Nanobody replacements against a Chitinophagaceae arsenate reductase

The target was an arsenate reductase from Chitinophagaceae, and the binder was a nanobody (VHH) of 124 residues.

Target sequence: MITLLHINTCSKSRCALDFVQTSHQEFEIRDYIADPLNKAELQDLLEKLKAKPLDIIRKGALLFKEQYEGKVLSDAEWIEVLVEHPALLERPILIDGEVALVGRPPERIAAYLQTKG

Starting nanobody: QVQLVESGGGLVQAGGSLTLSCVASGRTAIIYALGWFRQAPGKEREFVAAIEWFGGSTNYADSVKGRFTISRDDAKNTVYLQMNSLKPEETAVYYCAAGQFEGKARSPERVHYWGQGTQVTVSS

Structure prediction before any mutation:
């Protein structure tokens, strides 16, 4: 089962959604703003991505630049920042079992879907 | 999940050239960047060059700019490091690396998958 962490206001996220929709694979959409990831879900996601929390923070976001840029926080503290501020989560993200990937560029999603199975 | 296999190492005289290859296999769509680190005896692994897996932007350590060229063959999932005008201090084990290393984030901590390494020896 494919889960796409998605928000309609992001063009790259819409592009990834189009790829997933045309793949004819079973999938679900998670609006991570309306239905934010909790700490356990973020920890699991980071394991699948093989990523540090900072890797999946939108560093171009105004909130990050104003309050967090240049700060030295632990991984656990950065995860709490993502719990508190879901809009800082980078998107889109595809999750498929034990695999996850950030769809930037969205062609990464297309390439994954074409080689799946 | 991703396997990296280097080849092309060997002995070369100073001023000479050598091409390293790294073949990526497995779930290569999850690779963000593929590149090379090297480790001289008694030293820590250091960044050499990388290419973004999608998009193809290249990045080089200052010490190799103009002499080394990284490129890739998408059809073969292979990245090449062309090393020209080699110097004796470039003697090292060269490691293929896949990870999220870009700009100033070029440390070994950013590497998700390592190859086994290939020895490059530059004789004076």
């Amino acid at each position: 089962m494919i889960t796409l962490l998605h928000i309609n206001t992001c063009s790259k996220s819409r592009c990834a959604l189009d790829f997933v929709q045309t793949s004819h694979q079973e999938f679900e959409i998670r609006d991570y703003i309306a239905d934010p990831l909790n700490k356990a879900e973020l920890q699991d996601l980071l394991e699948k991505l093989k990523a540090k929390p900072l890797d999946i923070i939108r560093k171009g976001a105004l909130l990050f630049k104003e309050q967090y840029e240049g700060k030295v926080l632990s991984d656990a503290e950065w995860i709490e920042v993502l719990v508190e501020h879901p809009a800082l989560l980078e998107r889109p993200i595809l999750i498929d079992g034990e695999v996850a990937l950030v769809g930037r560029p969205p062609e990464r999603i297309a390439a994954y879907l074409q080689t799946k199975g | 999940q991703v396997q990296l296999v280097e080849s092309g190492g060997g002995l070369v005289q100073a001023g000479g050239s050598l091409t390293l290859s790294c073949v990526a296999s497995g779930r290569t769509a999850i690779i963000y960047a593929l590149g090379w680190f090297r480790q001289a005896p008694g030293k820590e692994r250091e960044f050499v060059a990388a290419i973004e897996w999608f998009g193809g932007s290249t990045n080089y350590a200052d010490s190799v700019k103009g002499r080394f060229t990284i490129s890739r063959d998408d059809a073969k999932n292979t990245v090449y490091l062309q090393m020209n005008s080699l110097k004796p201090e470039e003697t090292a084990v060269y490691y293929c690396a896949a990870g999220q290393f870009e700009g100033k984030a070029r440390s070994p901590e950013r590497v998700h998958y390592w190859g086994q390494g290939t020895q490059v020896t530059v004789s004076s």

The site on the target comprised helix residues K48, L49, D55, E107, R108, A111 and Y112, strand residues V99, A100 and L101, and loop residues K50, A51, R104 and P105. Numbering ran sequentially along each chain, without an antibody scheme.

At the start, the binder's CDR1 met target R108 through backbone hydrogen bonds from A29 and I31 and packing by Y32. Binder A29 also lay against target A111 and Y112, and binder Y32 hydrogen-bonded to the backbone of target V102. F54 of CDR2 rested on target P105, R108 and A111. In CDR3, R110 formed a salt bridge with target D55, while H112 leaned on target K50 and bonded to its backbone.

All structures and outcomes here were predicted by computation, and none was checked by experiment. Each mutant was compared with its parent, the best design at that point, and every replacement was in the binder.

1. Q100V was predicted to impair binding. The CDR3 glutamine had only grazed target D55, yet with a shorter, nonpolar valine the nanobody could not be placed reliably. That marginal contact did not explain the loss, and the starting design remained the parent.

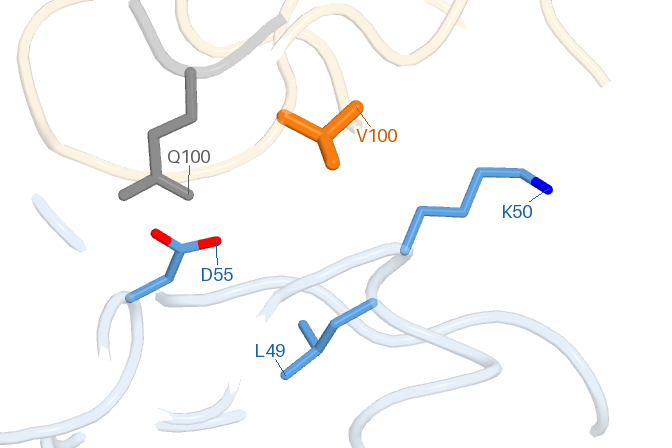
Q100V overlaid on the parent's pose near target L49, K50 and D55, with the old side chain gray, the new one orange and target residues blue. Throughout, dashed lines are the polar contacts of just the one model drawn; only those that persist from model to model count as bonds in the text.

2. With Y32E, F54W and Y113W, predicted affinity fell sharply. Binder Y32 and F54 had both packed against target R108, while binder Y113 had brushed target K50. No dependable pose emerged. Removing one ring beside the arginine and enlarging the other may have spoiled the fit, but the replacements were not tested separately.

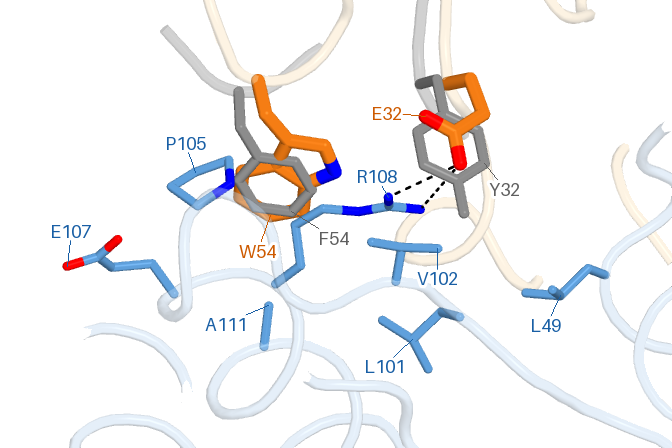
F54W and Y32E with target L49, L101, V102, P105, E107, R108 and A111.

3. I31Q with F54D was strongly disfavored by the calculation. The mutant's placement was uncertain. Binder I31 had bonded to target R108 through its backbone, which glutamine could in principle also do. Aspartate at 54 seemed the likelier problem, since it removed an aromatic surface and put a negative charge near target E107.

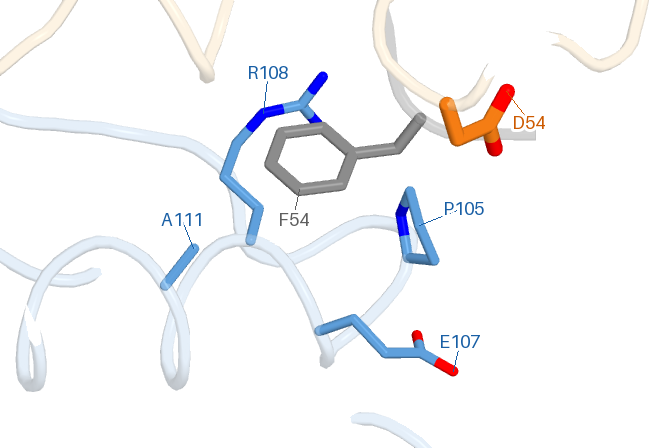
F54D overlaid on the parent's pose, beside target P105, E107, R108 and A111.

4. F54I with Y113V left predicted affinity about unchanged, and the parent was retained. The nanobody adopted a different pose, in which I54 touched target E107 in place of P105, R108 and A111, and binder V113 had no lasting contact. The tie therefore did not show that isoleucine could fill the phenylalanine's original role.

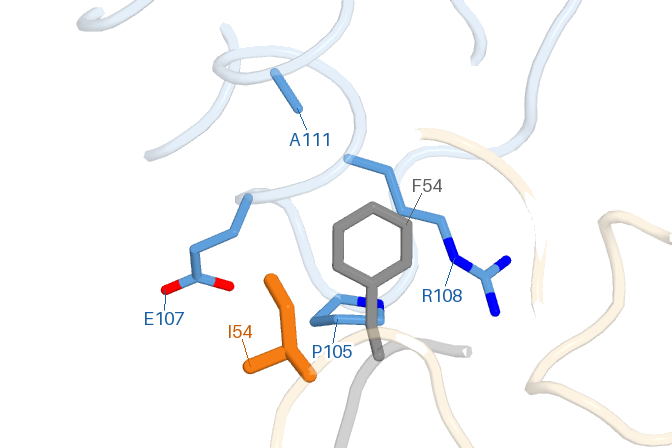
F54I with target P105, E107, R108 and A111.

5. F101N was predicted to improve binding, and this mutant became the parent. The CDR3 phenylalanine had made no stable contact, whereas asparagine hydrogen-bonded to the backbone of target L49 and K50. Neighboring binder Q100 gained packing on target K50 and a backbone hydrogen bond to target R108, although binder Y32 lost its bond to target V102. A small amide apparently suited the exposed main chain at this helix end better than a nonpolar ring.

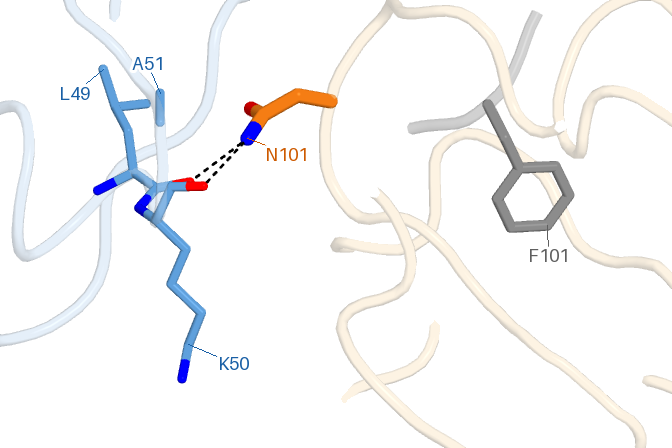
F101N near target L49, K50 and A51, with the old binder overlaid on the new pose.

6. I31T, Y32F and L34M together were predicted to diminish binding greatly. In the parent's CDR1, I31 had skimmed target R108, Y32 had packed against it, and L34 had made no consistent contact. The mutant had no trustworthy pose. Loss of the tyrosine hydroxyl or a change in loop shape could have been responsible, but the contacts did not settle the matter.

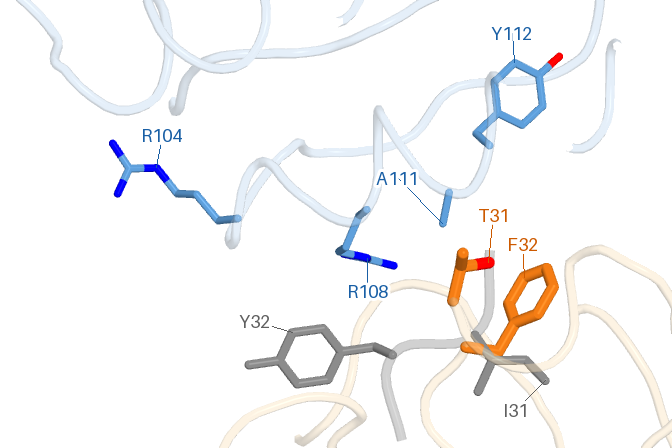
Y32F and I31T with target R104, R108, A111 and Y112.

7. Predicted affinity dropped steeply with A29M. Alanine had rested against target Y112, and methionine reached target A111 and T115 as well, but binder R27 lost its packing on target V99. The longer side chain may have kept CDR1 from seating closely against the helix, so that touching more residues brought no benefit.

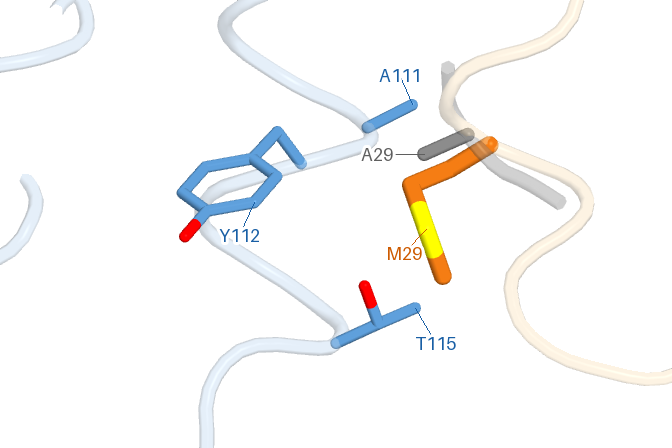
A29M beside target A111, Y112 and T115.

8. The calculation strongly disfavored the combination of L34M, F54I and Q100W. Binder F54 had covered target P105, E107, R108 and A111, and binder Q100 had bonded to target L49 and R108 while packing on K50. No reliable complex was obtained. A bulky indole in place of the amide and the loss of the ring at 54 were both plausible causes, while any effect of L34M was probably indirect.

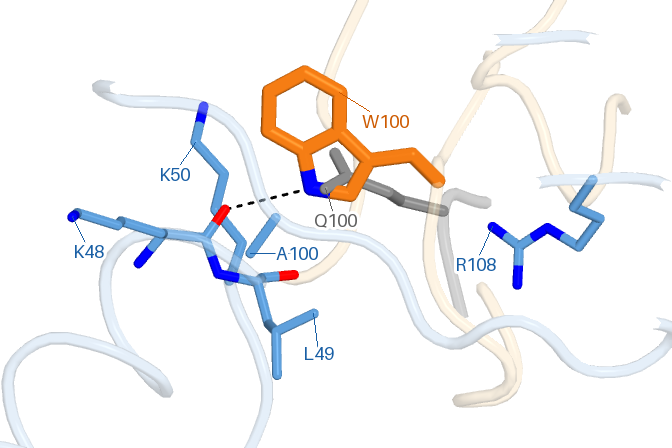
Q100W among target K48, L49, K50, A100 and R108.

9. A29V, F54L and N101T made little difference to predicted binding and were not carried forward. The nanobody sat in another pose. V29 lacked the alanine's contact with target Y112, T101 lacked the asparagine's bonds to target L49 and K50, and L54 packed only on target R108. The new arrangement presumably offset these losses.

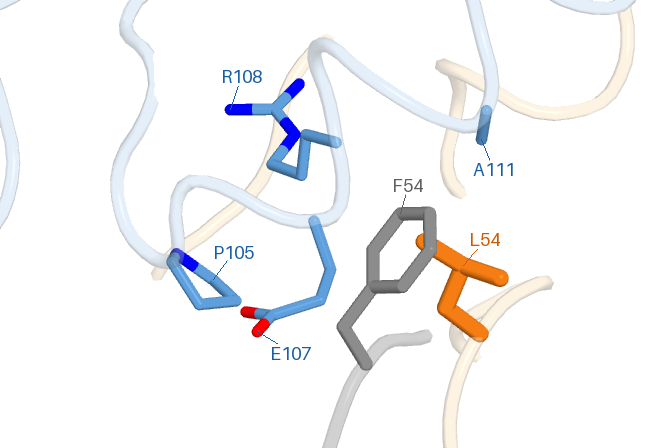
F54L with target P105, E107, R108 and A111.

10. I30Y with I31W was predicted to impair binding severely. Binder I30 had made a backbone hydrogen bond to target R108; tyrosine instead packed on target A111, and the tryptophan at 31 hardly reached the arginine. The pose shifted, moving binder R27 from target V99 to T115 and costing binder Q100 its contacts with target L49 and K50. The added bulk in CDR1 seemed to have displaced CDR3 too.

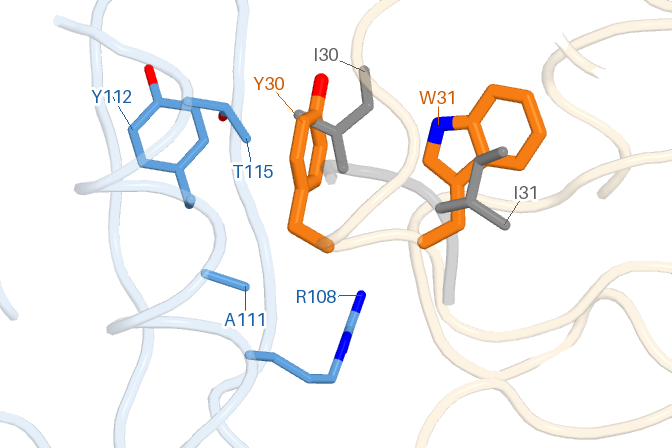
I30Y and I31W near target R108, A111, Y112 and T115, with the old binder overlaid on the new pose.

11. Pairing A29M with I31Q caused a large fall in predicted affinity. The original residues had lain against target Y112 and at the edge of target R108, respectively, and the new contacts could not be assigned with confidence. Methionine at 29 had been strongly disfavored alone, and glutamine at 31 did not rescue it.

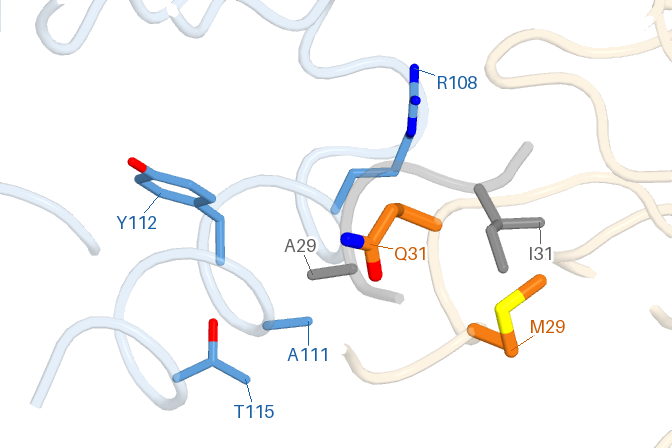
I31Q and A29M overlaid on the parent's pose, near target R108, A111, Y112 and T115.

12. F54L alone was heavily disfavored by the calculation. Phenylalanine had spanned target P105, E107, R108 and A111, and leucine gave no well-defined pose. A flat ring probably matched the proline and the aliphatic parts of the charged side chains better than a branched chain did. Leucine had been tolerated in mutant 9, but with other replacements and a different pose.

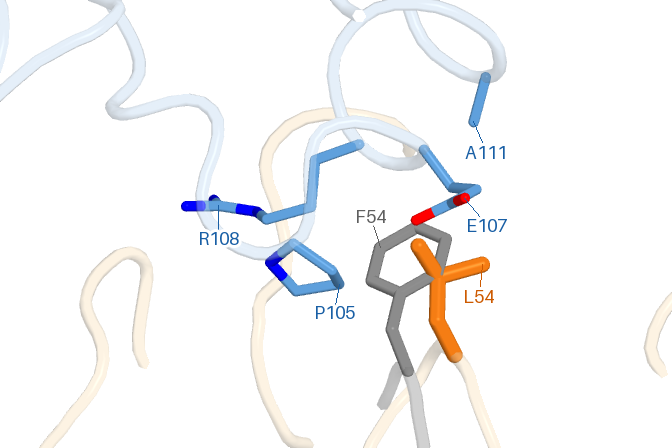
F54L beside target P105, E107, R108 and A111.

13. I31K with N101V was predicted to diminish binding markedly. The complex could not be modelled convincingly. Valine had no polar group to reproduce the asparagine's bonds to the backbone of target L49 and K50, and lysine put a positive charge where isoleucine had grazed target R108. Either change could have contributed.

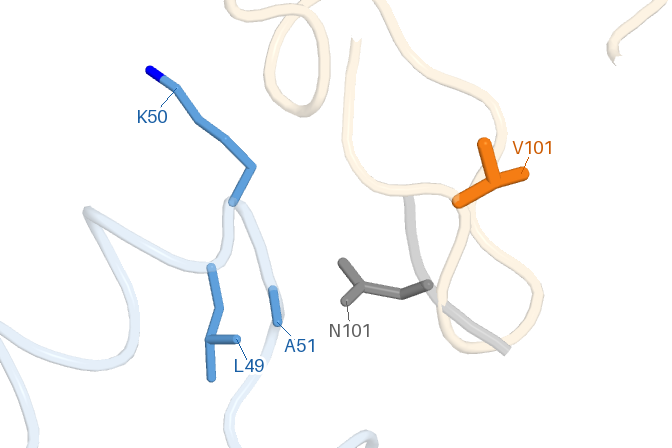
N101V with target L49, K50 and A51.

14. Predicted affinity fell with Y32L. Leucine still packed against target R108, but binder E102 now lay close to target D55, bringing like charges together. That repulsion may have added to the cost of losing an aromatic ring, which generally pairs well with arginine's guanidinium group.

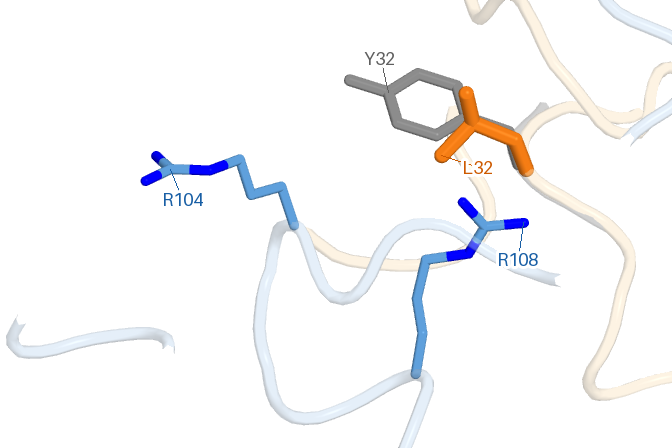
Y32L beside target R104 and R108.

15. N101F with R110H was strongly disfavored by the calculation. The first replacement removed the amide that had bonded to target L49 and K50, and the second exchanged the salt-bridge partner of target D55 for a shorter, mostly neutral residue. No credible pose was found. Undoing mutant 5 probably explained part of the loss, and the share due to R110H was unknown.

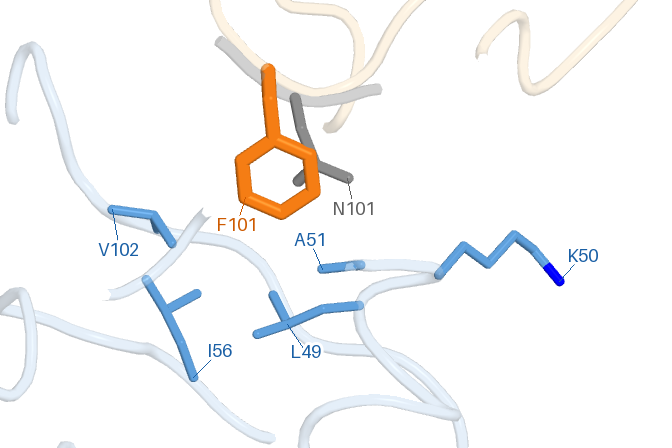
N101F with target L49, K50, A51, I56 and V102.

16. I30L with Y113W was predicted to boost binding, and both replacements joined N101 in the parent. Leucine kept the backbone hydrogen bond to target R108 and added packing on target V99 and Y112, while binder Q100 gained a bond to the backbone of target A100. Tryptophan, like tyrosine before it, only brushed target K50. The contacts suggested a better hydrophobic fit at position 30, though neither replacement was tested alone.

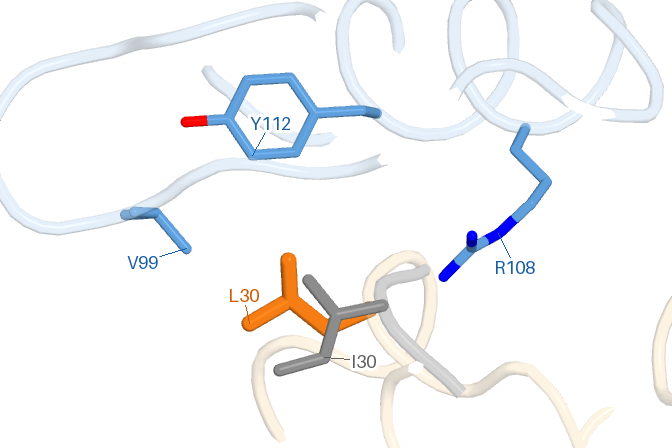
I30L among target V99, R108 and Y112.

17. Q100E with E102H lowered predicted affinity and was set aside. Glutamate packed on target K50 and formed a salt bridge with it, keeping the backbone bond to target R108, but it lost the glutamine's bonds to the backbone of target K48 and A100. Binder R27 also lost a hydrogen bond to target Y112, and binder L30 came away from target V99. Position 102 made no persistent contact in either design. A carboxylate cannot donate hydrogen bonds to backbone carbonyls, which may have outweighed the new charge pair.

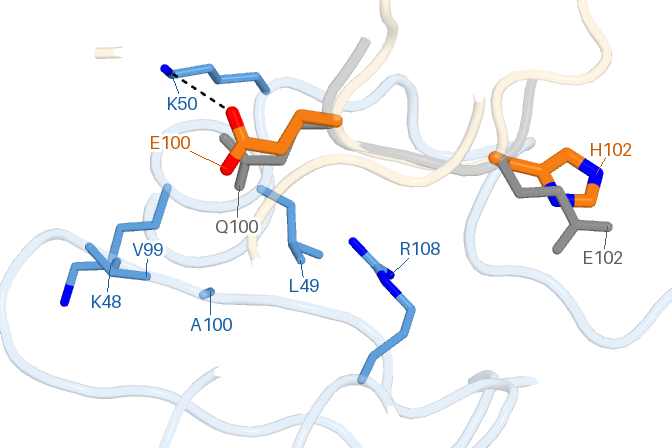
Q100E and E102H with target K48, L49, K50, V99, A100 and R108.

18. Predicted affinity rose with R27V, A105G and E109D, and all three were kept. Valine packed against target Y112, to which arginine had hydrogen-bonded, while binder L30 gave up its contact with that ring. Binder positions 105 and 109 had no regular contact with the target before or after. A compact nonpolar residue may have suited the tyrosine better, but an effect of the other replacements on CDR3 shape could not be excluded.

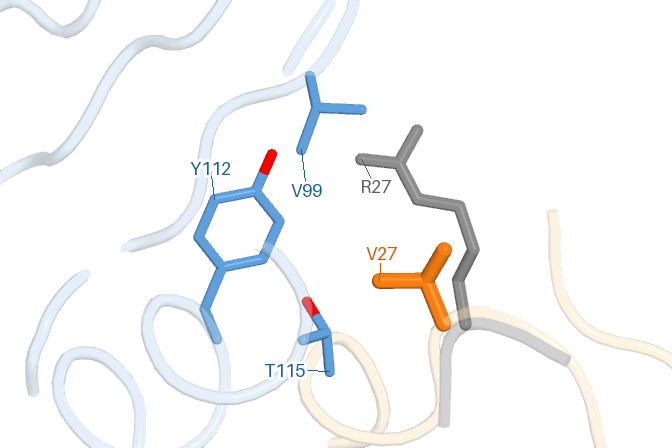
R27V near target V99, Y112 and T115.

Mutant 18 was the best design overall, carrying R27V, I30L, F101N, A105G, E109D and Y113W. It was strongly favored over the starting nanobody by the calculation, and its interface was predicted with moderate confidence.

Final nanobody: QVQLVESGGGLVQAGGSLTLSCVASGVTALIYALGWFRQAPGKEREFVAAIEWFGGSTNYADSVKGRFTISRDDAKNTVYLQMNSLKPEETAVYYCAAGQNEGKGRSPDRVHWWGQGTQVTVSS

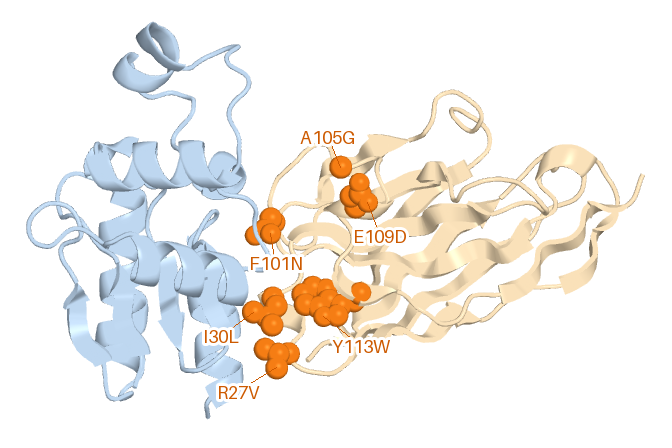
The whole final complex, with the target pale blue, the binder pale orange and side chains that differ from the start as orange spheres.

Around target R108, the predictions favored aromatic residues at binder positions 32 and 54: tyrosine against the arginine, and phenylalanine extending over target P105, E107 and A111 as well. Leucine alone at either position lowered predicted affinity, and aliphatic residues at 54 broke even only with other replacements and a changed pose. On the hydrophobic patch of target V99, A111 and Y112, the favored design used modest nonpolar side chains, binder V27, A29 and L30, with the backbone of L30 bonded to target R108.

In CDR3, the predictions favored amides at 100 and 101, which hydrogen-bonded to the target backbone at L49, K50 and A100. Binder R110 paired with target D55, and binder H112 and W113 lay against target K50, although their separate contributions were not established.

The changes to avoid, according to the predictions, were methionine at 29, large aromatics together at 30 and 31, and loss of the rings at 32 and 54 or the amides at 100 and 101. Extra packing or a new salt bridge did not raise predicted affinity in the mutants where it came with the loss of CDR1 packing on target V99.